How does a small protein grip a surface that offers both backbone hydrogen-bonding groups and greasy side chains, with histidine and arginine close by? Polar groups that give up water need new partners, and nonpolar groups need a close fit. The target here is a hydroxymyristoyl-ACP dehydratase from Actinomycetes, and the binder is a 90-residue miniprotein. All structures and binding outcomes below come from computation, and nothing has been measured.

Target sequence: MIIDRIVDVESGEYAVALVNVPNTLAVFDTHFPRFPVLPGVLLLDGMGAVARLVARQPLRRQQSIHGARFRHYVRPGDQIRITVHATEVAADAFACRAVAEVTGRKVATVRRLRFELEELR

Starting binder: MKKKKKVRYFVLYVPASISFDQVLRILLLLGFDEFEGISIERDDEGRYVIRLRFRSGDPPEFEALKRKISADDYILSVEEREVDEEEFEE

The two are predicted to dock like this:
Amino acid sequence: MIIDRIVDVESGEYAVALVNVPNTLAVFDTHFPRFPVLPGVLLLDGMGAVARLVARQPLRRQQSIHGARFRHYVRPGDQIRITVHATEVAADAFACRAVAEVTGRKVATVRRLRFELEELR
Amino acid sequence: MKKKKKVRYFVLYVPASISFDQVLRILLLLGFDEFEGISIERDDEGRYVIRLRFRSGDPPEFEALKRKISADDYILSVEEREVDEEEFEE
Repeated sequence: MIIDRIVDVESGEYAVALVNVPNTLAVFDTHFPRFPVLPGVLLLDGMGAVARLVARQPLRRQQSIHGARFRHYVRPGDQIRITVHATEVAADAFACRAVAEVTGRKVATVRRLRFELEELR
Repeated sequence: MKKKKKVRYFVLYVPASISFDQVLRILLLLGFDEFEGISIERDDEGRYVIRLRFRSGDPPEFEALKRKISADDYILSVEEREVDEEEFEE
């Protein structure tokens, strides 16, 4: 997903970003024709993008997701506010928690997103 | 008043050779809007272990899920489990 606006970034601590959900996303043609909703995995992708802003780490591989909960549907036309807080910052690993909100209501929460440095062989 | 809530969920195993990005693509292509919760981690053998919790309280028909999963070449197996809610949140 594309970040539309960066609201705030504090390196190694947190970031807040806005992501718009346009009506024209091709995924809505198939998910679902009578009830368009943003797939939860695209929310996870957006949270990962915001997490990379906090870490300031180029191209680290995402390794795990724990405790992802999807509380309410996200629809075309929604604006998502993604807030990420770092919980572990190390030279070879980064972990954070994330919350996505629409109009002040939590639509998704993730207890931990973890990124590790992929070692060359 | 506070009873422990039981959570029923599915566990999917994906080979270690599949990347994390491909795991997310597999979940996207399954297309279920009923996921209430997801966890993805590696086990000791390096396989991805994916835990899926569904919104409806009861999961969709297991056979419908198995049909979608068995059409996917990357998913090794699927299991159904039941645990206390606090264990799932781990």

In the starting model, the binder's second strand pairs with target I65, A68 and F70, while its first helix lies against target P39, V41 and Q62 to I65. Mutations always refer to the binder. Each design is built from the current lead, initially this sequence, and compared with it.

What happens with L24→V and G31→F in the first helix, plus G37→I and I40→T in the second strand? Predicted affinity decreases sharply. Binder I40 had shared a backbone hydrogen bond with target I65, and G37 lay close to target A68 through F70. Added bulk or polarity may disturb this pairing, but the variant cannot be placed reliably.

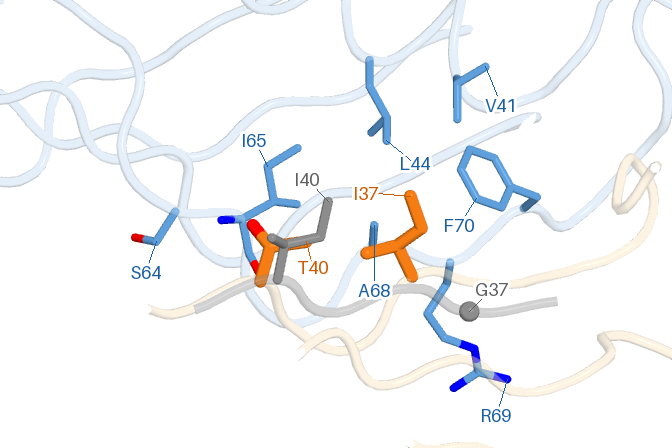
G37→I and I40→T laid onto the earlier pose near target I65, A68 and F70, with old side chains gray, new ones orange and target residues blue. In every panel, a dashed line is a polar contact in that particular model; the description keeps to bonds found in a majority of the models.

How do D33→N, E41→T, E89→D and E90→Q fare? Predicted affinity is essentially unchanged, and the lead stays. Binder loop residue N33 touches target H31 as well as F32, and D89 preserves the salt bridge to target R69. Threonine at 41 gives up the hydrogen bond to target H66, suggesting that this bond is dispensable.

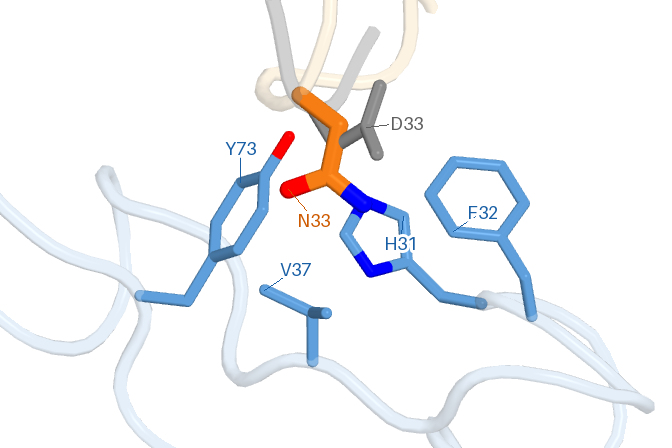
D33→N beside target H31, F32, V37 and Y73.

What about rearranging charges with E41→R, R53→Q and R55→D? The calculation disfavors this design. Glutamine would remove a like-charge pairing with target R69, but the other mutations replace side chains that hydrogen-bonded to target H66 and the F70 backbone. With no dependable pose, the cause remains open.

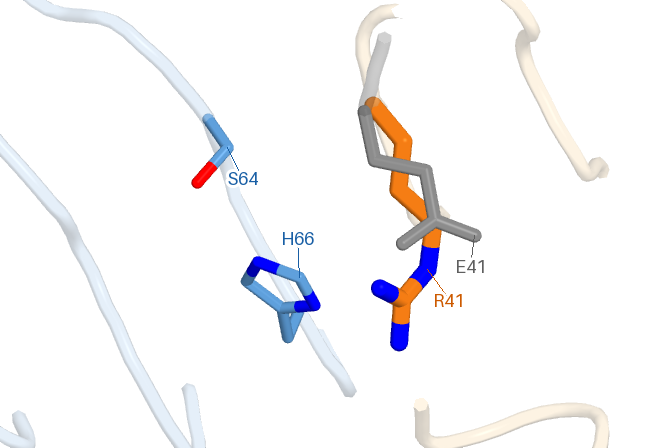
E41→R near target S64 and H66.

How does the binder respond to I38→V and I40→Y in the second strand, with R53→P in the third? Predicted affinity falls steeply, and the binding geometry becomes uncertain. Valine offers less surface where I38 met target F70, and tyrosine adds bulk near target I65. Proline lacks a backbone NH and could also disrupt the binder's own sheet.

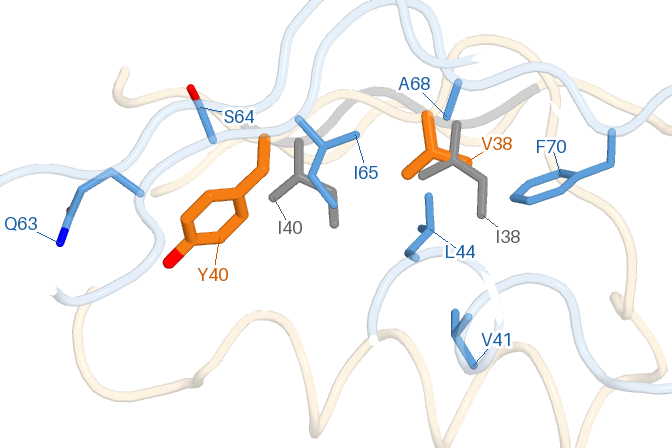
I38→V and I40→Y laid onto the earlier pose near target L44, I65 and F70.

Do the neighboring strand mutations I38→M and S39→A make a difference? The calculation has no clear preference, so neither is kept. Flexible methionine retains the backbone bond to target A68 and the contact with F70, and also reaches target L44. Position 39 only skims the target with either side chain.

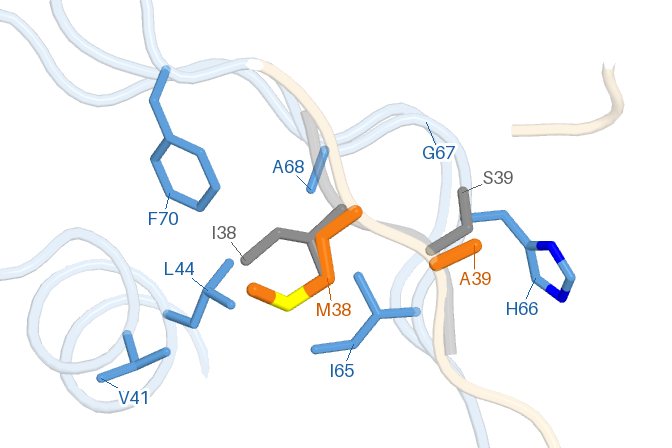
I38→M and S39→A near target L44, H66, A68 and F70.

What follows from K4→N near the N-terminus and F35→Y in the loop before the second strand? Predicted affinity increases, and this becomes the current lead. Tyrosine keeps the ring against target F70 and adds contact with target V41, while binder I40 settles against target I65 and E36 loses its salt bridge to target R69. Position 4 stays off the interface, so tyrosine is the likelier contributor.

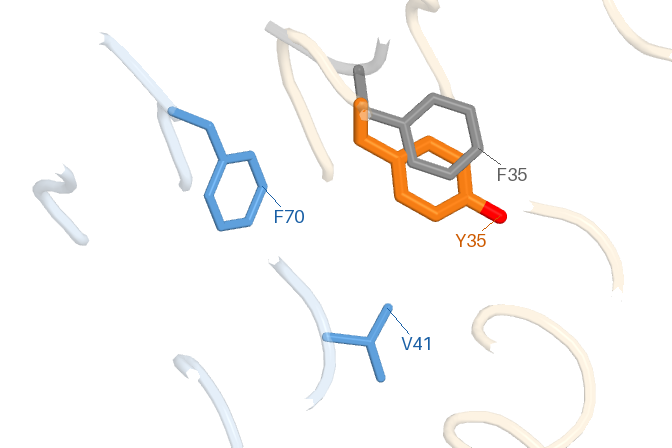
F35→Y with target V41 and F70.

Where do F32→W in the loop and G37→D and E41→D in the strand take this lead? They are strongly disfavored by the calculation. The pose shifts, the shorter D41 only grazes target H66, and binder F20 loses target Q63 and S64. Aspartate is a poor strand former, and at 37 it may also crowd a spot where glycine fitted.

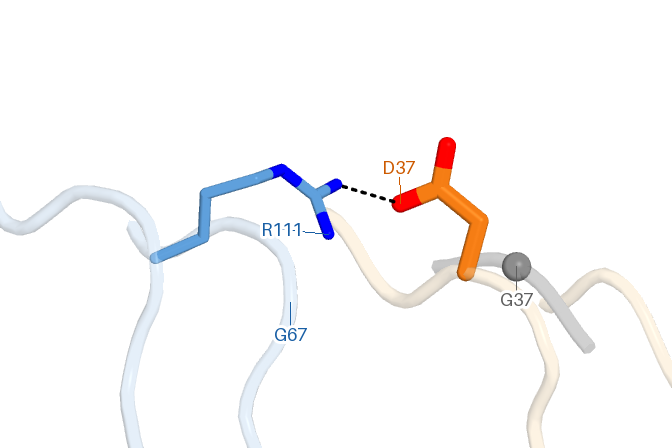
G37→D near target G67 and R111, with the old binder laid onto the new pose.

What is the effect of K6→M, F32→G, Y74→D and F88→Y? The calculation favors them, and all four enter the current lead. Only position 32 approaches the target: its ring had brushed target F32, and glycine now lies near target H31, P39 and G40. Removing the ring may let the loop settle, since binder D33 gains contact with target V37, though the other mutations could contribute.

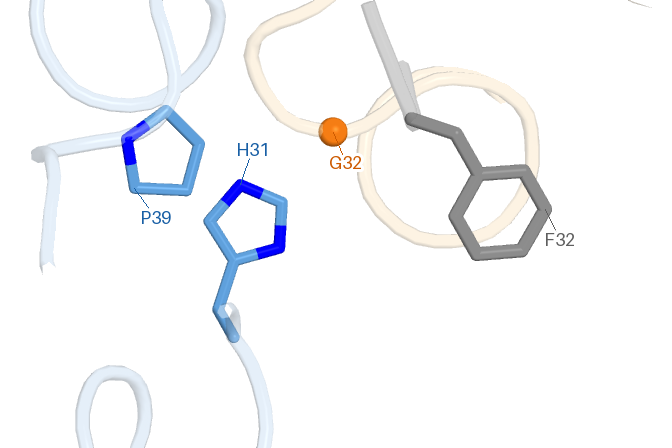
F32→G near target H31 and P39, with the old binder laid onto the new pose.

How does I38→M behave alongside E34→W and Y88→F? Predicted affinity holds level, leaving the lead in place. Methionine again reaches target L44, and neither new ring engages the target. Gains elsewhere appear to be offset by losses, including binder D33's contact with target V37.

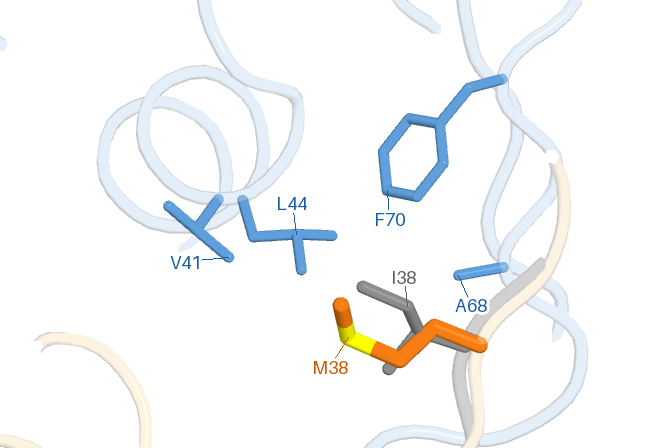
I38→M among target V41, L44, A68 and F70.

What about G37→N and I38→F in the strand, with E90→P at the C-terminus? Predicted affinity decreases greatly, and no trustworthy pose emerges. A rigid ring may not fit beside target F70 as isoleucine and methionine do, and asparagine may crowd position 37. Binder E90 had only fleeting contact with target H66.

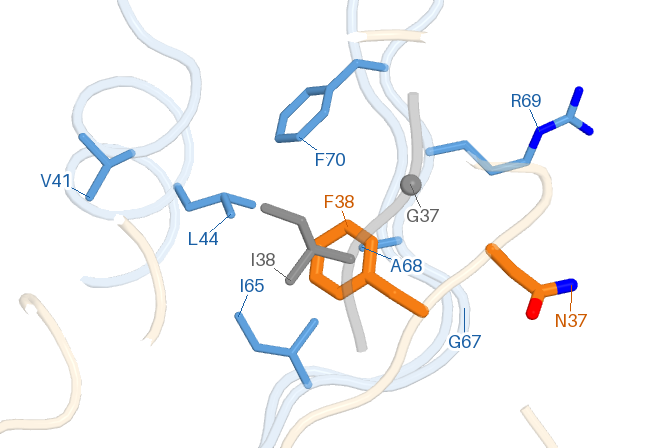
I38→F and G37→N near target L44, A68, R69 and F70.

How do F20→L, D33→E, E36→D and E41→R compare with the lead? This combination is heavily disfavored by the calculation. In the first helix, leucine retains target Q62 and Q63 but misses S64 and I65, which the broader ring covered. Binder E33 also loses target F32 and V37, and R41 makes no hydrogen bond to target H66, so the cost may be shared.

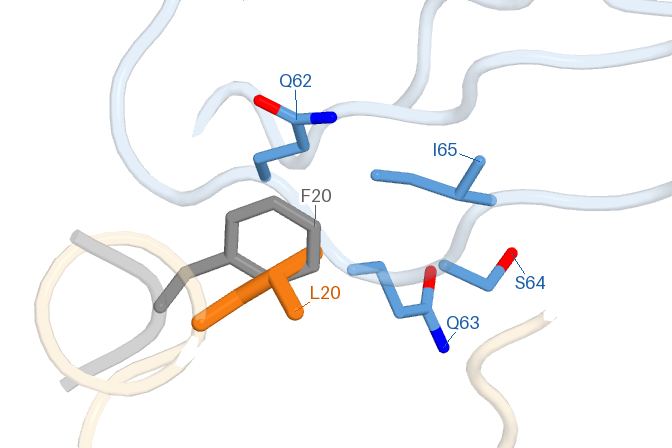
F20→L against target Q62, Q63, S64 and I65.

What results from L24→K, D33→N, E36→W and E89→I? A large decrease in predicted affinity. Lysine forms a salt bridge with target D45 but abandons leucine's nonpolar contact with target V41, plausibly a poor trade in a sheltered spot. Binder Y35 also loses target F70. N33 gains a hydrogen bond to the target G40 backbone, W36 keeps the strand pairing, and E90 takes over the bonds to target R69 and R111 that I89 drops.

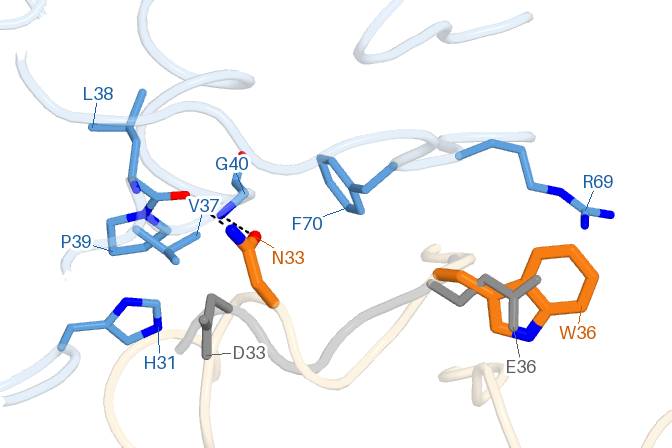
D33→N and E36→W near target H31, V37, G40, R69 and F70.

What do L28→A, E34→Q, G37→N and E41→Q do together? Predicted affinity drops substantially. Alanine in the first helix is too short to cover target P39 and V41 as leucine did, which probably weakens the hydrophobic seal. The hydrogen bond to target H66 also goes, and glycine 37 is again replaced, so the alanine cannot be judged alone.

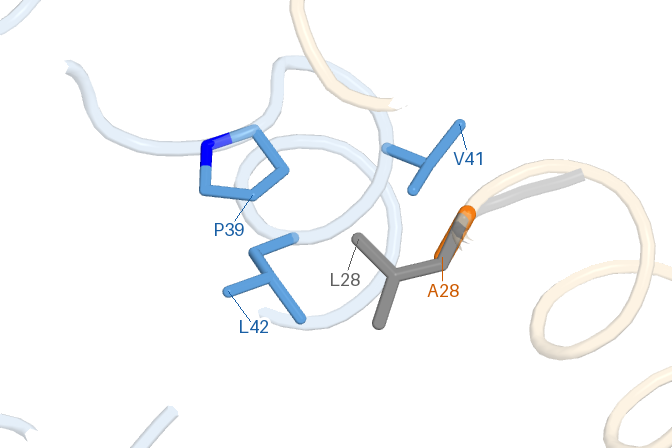
L28→A facing target P39, V41 and L42.

How does the first helix take F20→I and L24→I? The pair is disfavored by the calculation. Binder I24 still meets target V41, but I20 does not reach target I65. The lost ring is one likely cause, and beta-branched side chains also suit helices less well.

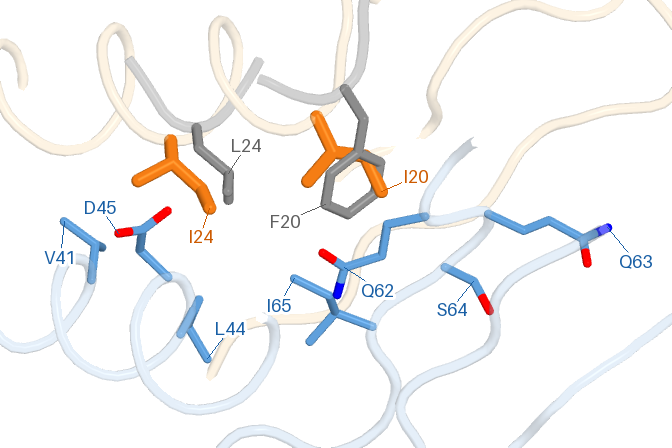
F20→I and L24→I near target V41 and Q62 to I65.

What happens with L27→F in that helix and Y88→I in the last one? Predicted affinity decreases markedly, with no reliable placement of the binder. L27 only brushed target V41, and Y88 made no lasting contact. The contacts do not explain this result, although the ring might disturb the binder's own packing.

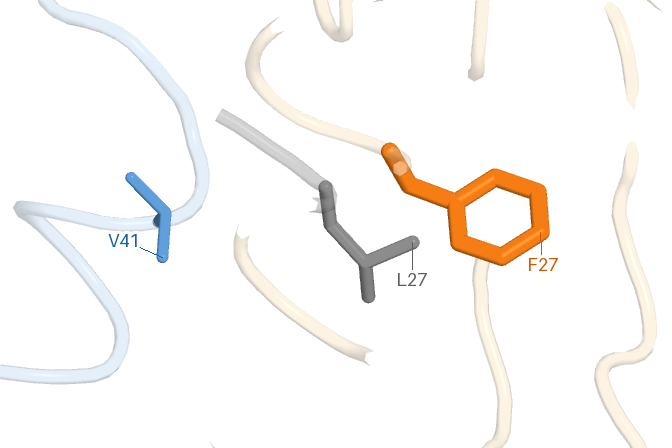
L27→F near target V41.

How about I40→V, E41→K, R55→I and Y88→F? The calculation strongly disfavors them and leaves the pose unresolved. Valine shortens the side chain resting against target I65, lysine replaces the partner of target H66, and isoleucine replaces an arginine lying along target Y73. Y88→F appeared earlier in a neutral design, making it the least likely cause.

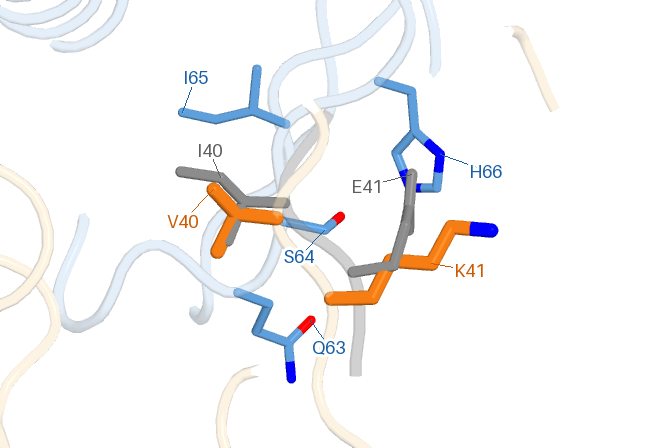
I40→V and E41→K along target Q63, S64, I65 and H66.

What comes of D33→F, I38→W and I40→Q? Predicted affinity is far lower, again without a credible pose. Tryptophan may overfill the space by target F70, and glutamine puts a polar amide against nonpolar target I65. Phenylalanine also adds bulk where binder D33 nestled among target H31, F32 and V37.

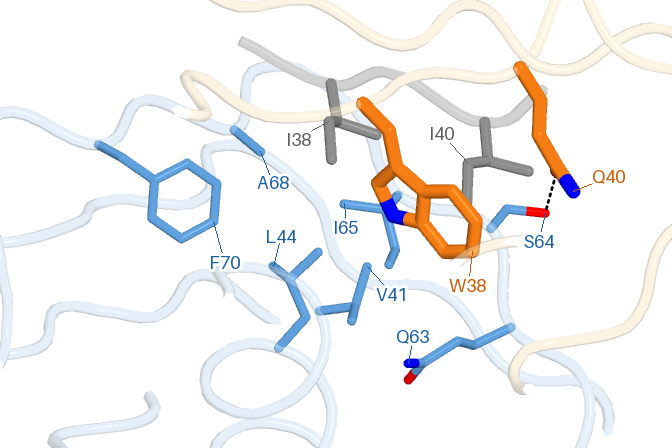
I38→W and I40→Q near target L44, I65, A68 and F70.

What about the nonpolar swaps L24→F and I40→L? Predicted affinity decreases by a wide margin. Binder F24 touches target V41 and D45, and L40 keeps both its backbone bond and its side-chain contact with target I65. However, binder F20 loses target Q63 and S64, and D33 loses target V37, suggesting that the altered shapes push neighbors out of position.

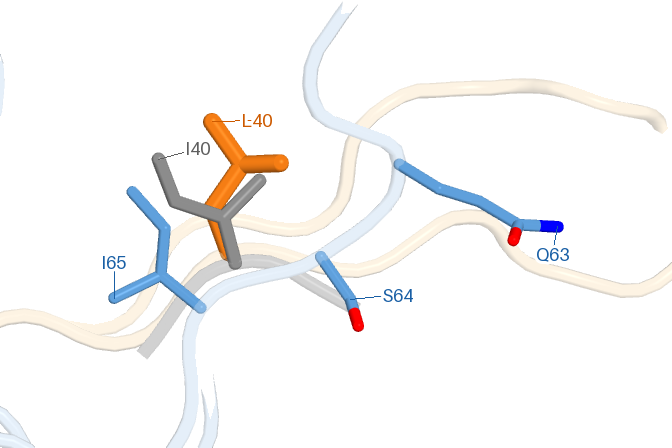
I40→L beside target Q63, S64 and I65.

How do E36→K and E41→L in the strand, with E89→W in the last helix, perform? They are favored by the calculation and become the current lead. Leucine trades the hydrogen bond to target H66 for contact with that residue's surface. Tryptophan replaces the salt bridge by lying against target R69, whose long, flat-tipped side chain suits an aromatic partner, and keeps the backbone bond to target R111. K36 preserves the pairing with target F70, and binder I38 reaches target L44. No mutation is isolated, so the credit is shared.

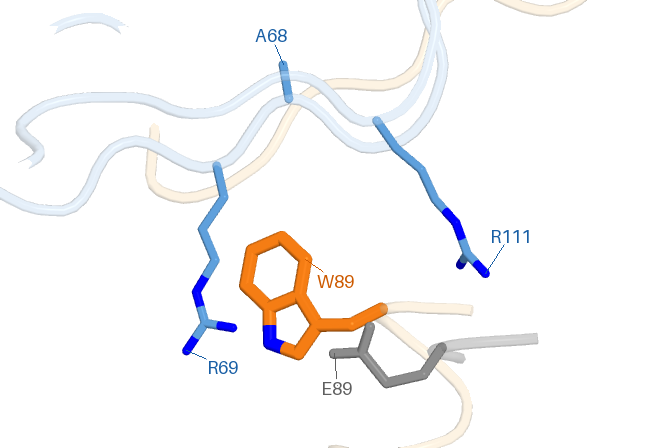
E89→W with target A68, R69 and R111.

That design is the best overall, with a confidently modelled interface and a predicted affinity far above the starting binder's. It carries K4→N, K6→M, F32→G, F35→Y, E36→K, E41→L, Y74→D, F88→Y and E89→W.

Final binder: MKKNKMVRYFVLYVPASISFDQVLRILLLLGGDEYKGISILRDDEGRYVIRLRFRSGDPPEFEALKRKISADDDILSVEEREVDEEEYWE

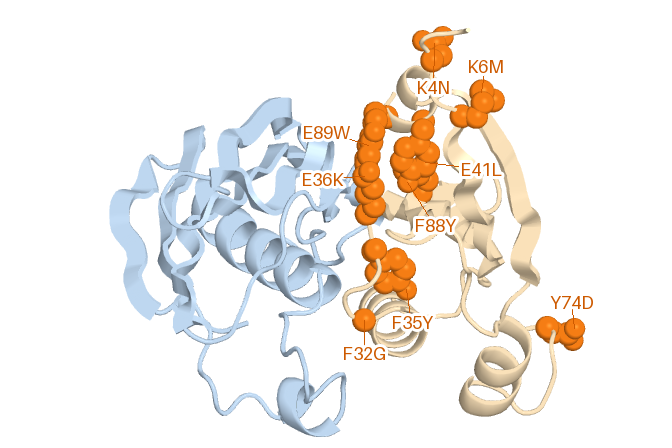
The whole final complex, with the target pale blue, the binder pale orange and side chains that differ from the start as orange spheres.

The predictions favor a binder whose positions 36, 38 and 40 pair through the backbone with target F70, A68 and I65. They prefer glycine at 37, isoleucine or methionine at 38, and isoleucine at 40. The first helix is best served by a broad ring at 20 across target Q62 to I65, and by leucines at 24 and 28 over target V41 and P39. Around this core, the favored designs place glycine at 32, tyrosine at 35 against target V41 and F70, leucine at 41 against target H66, and tryptophan at 89 against target R69, with no salt bridge needed there.

The calculation argues against a side chain at 37, rings at 38, a smaller residue at 20 or 28, a positive charge at 41, and even conservative changes at 24 or 40. Because every design combines mutations, these are patterns across designs, and the effect of any single position remains an inference.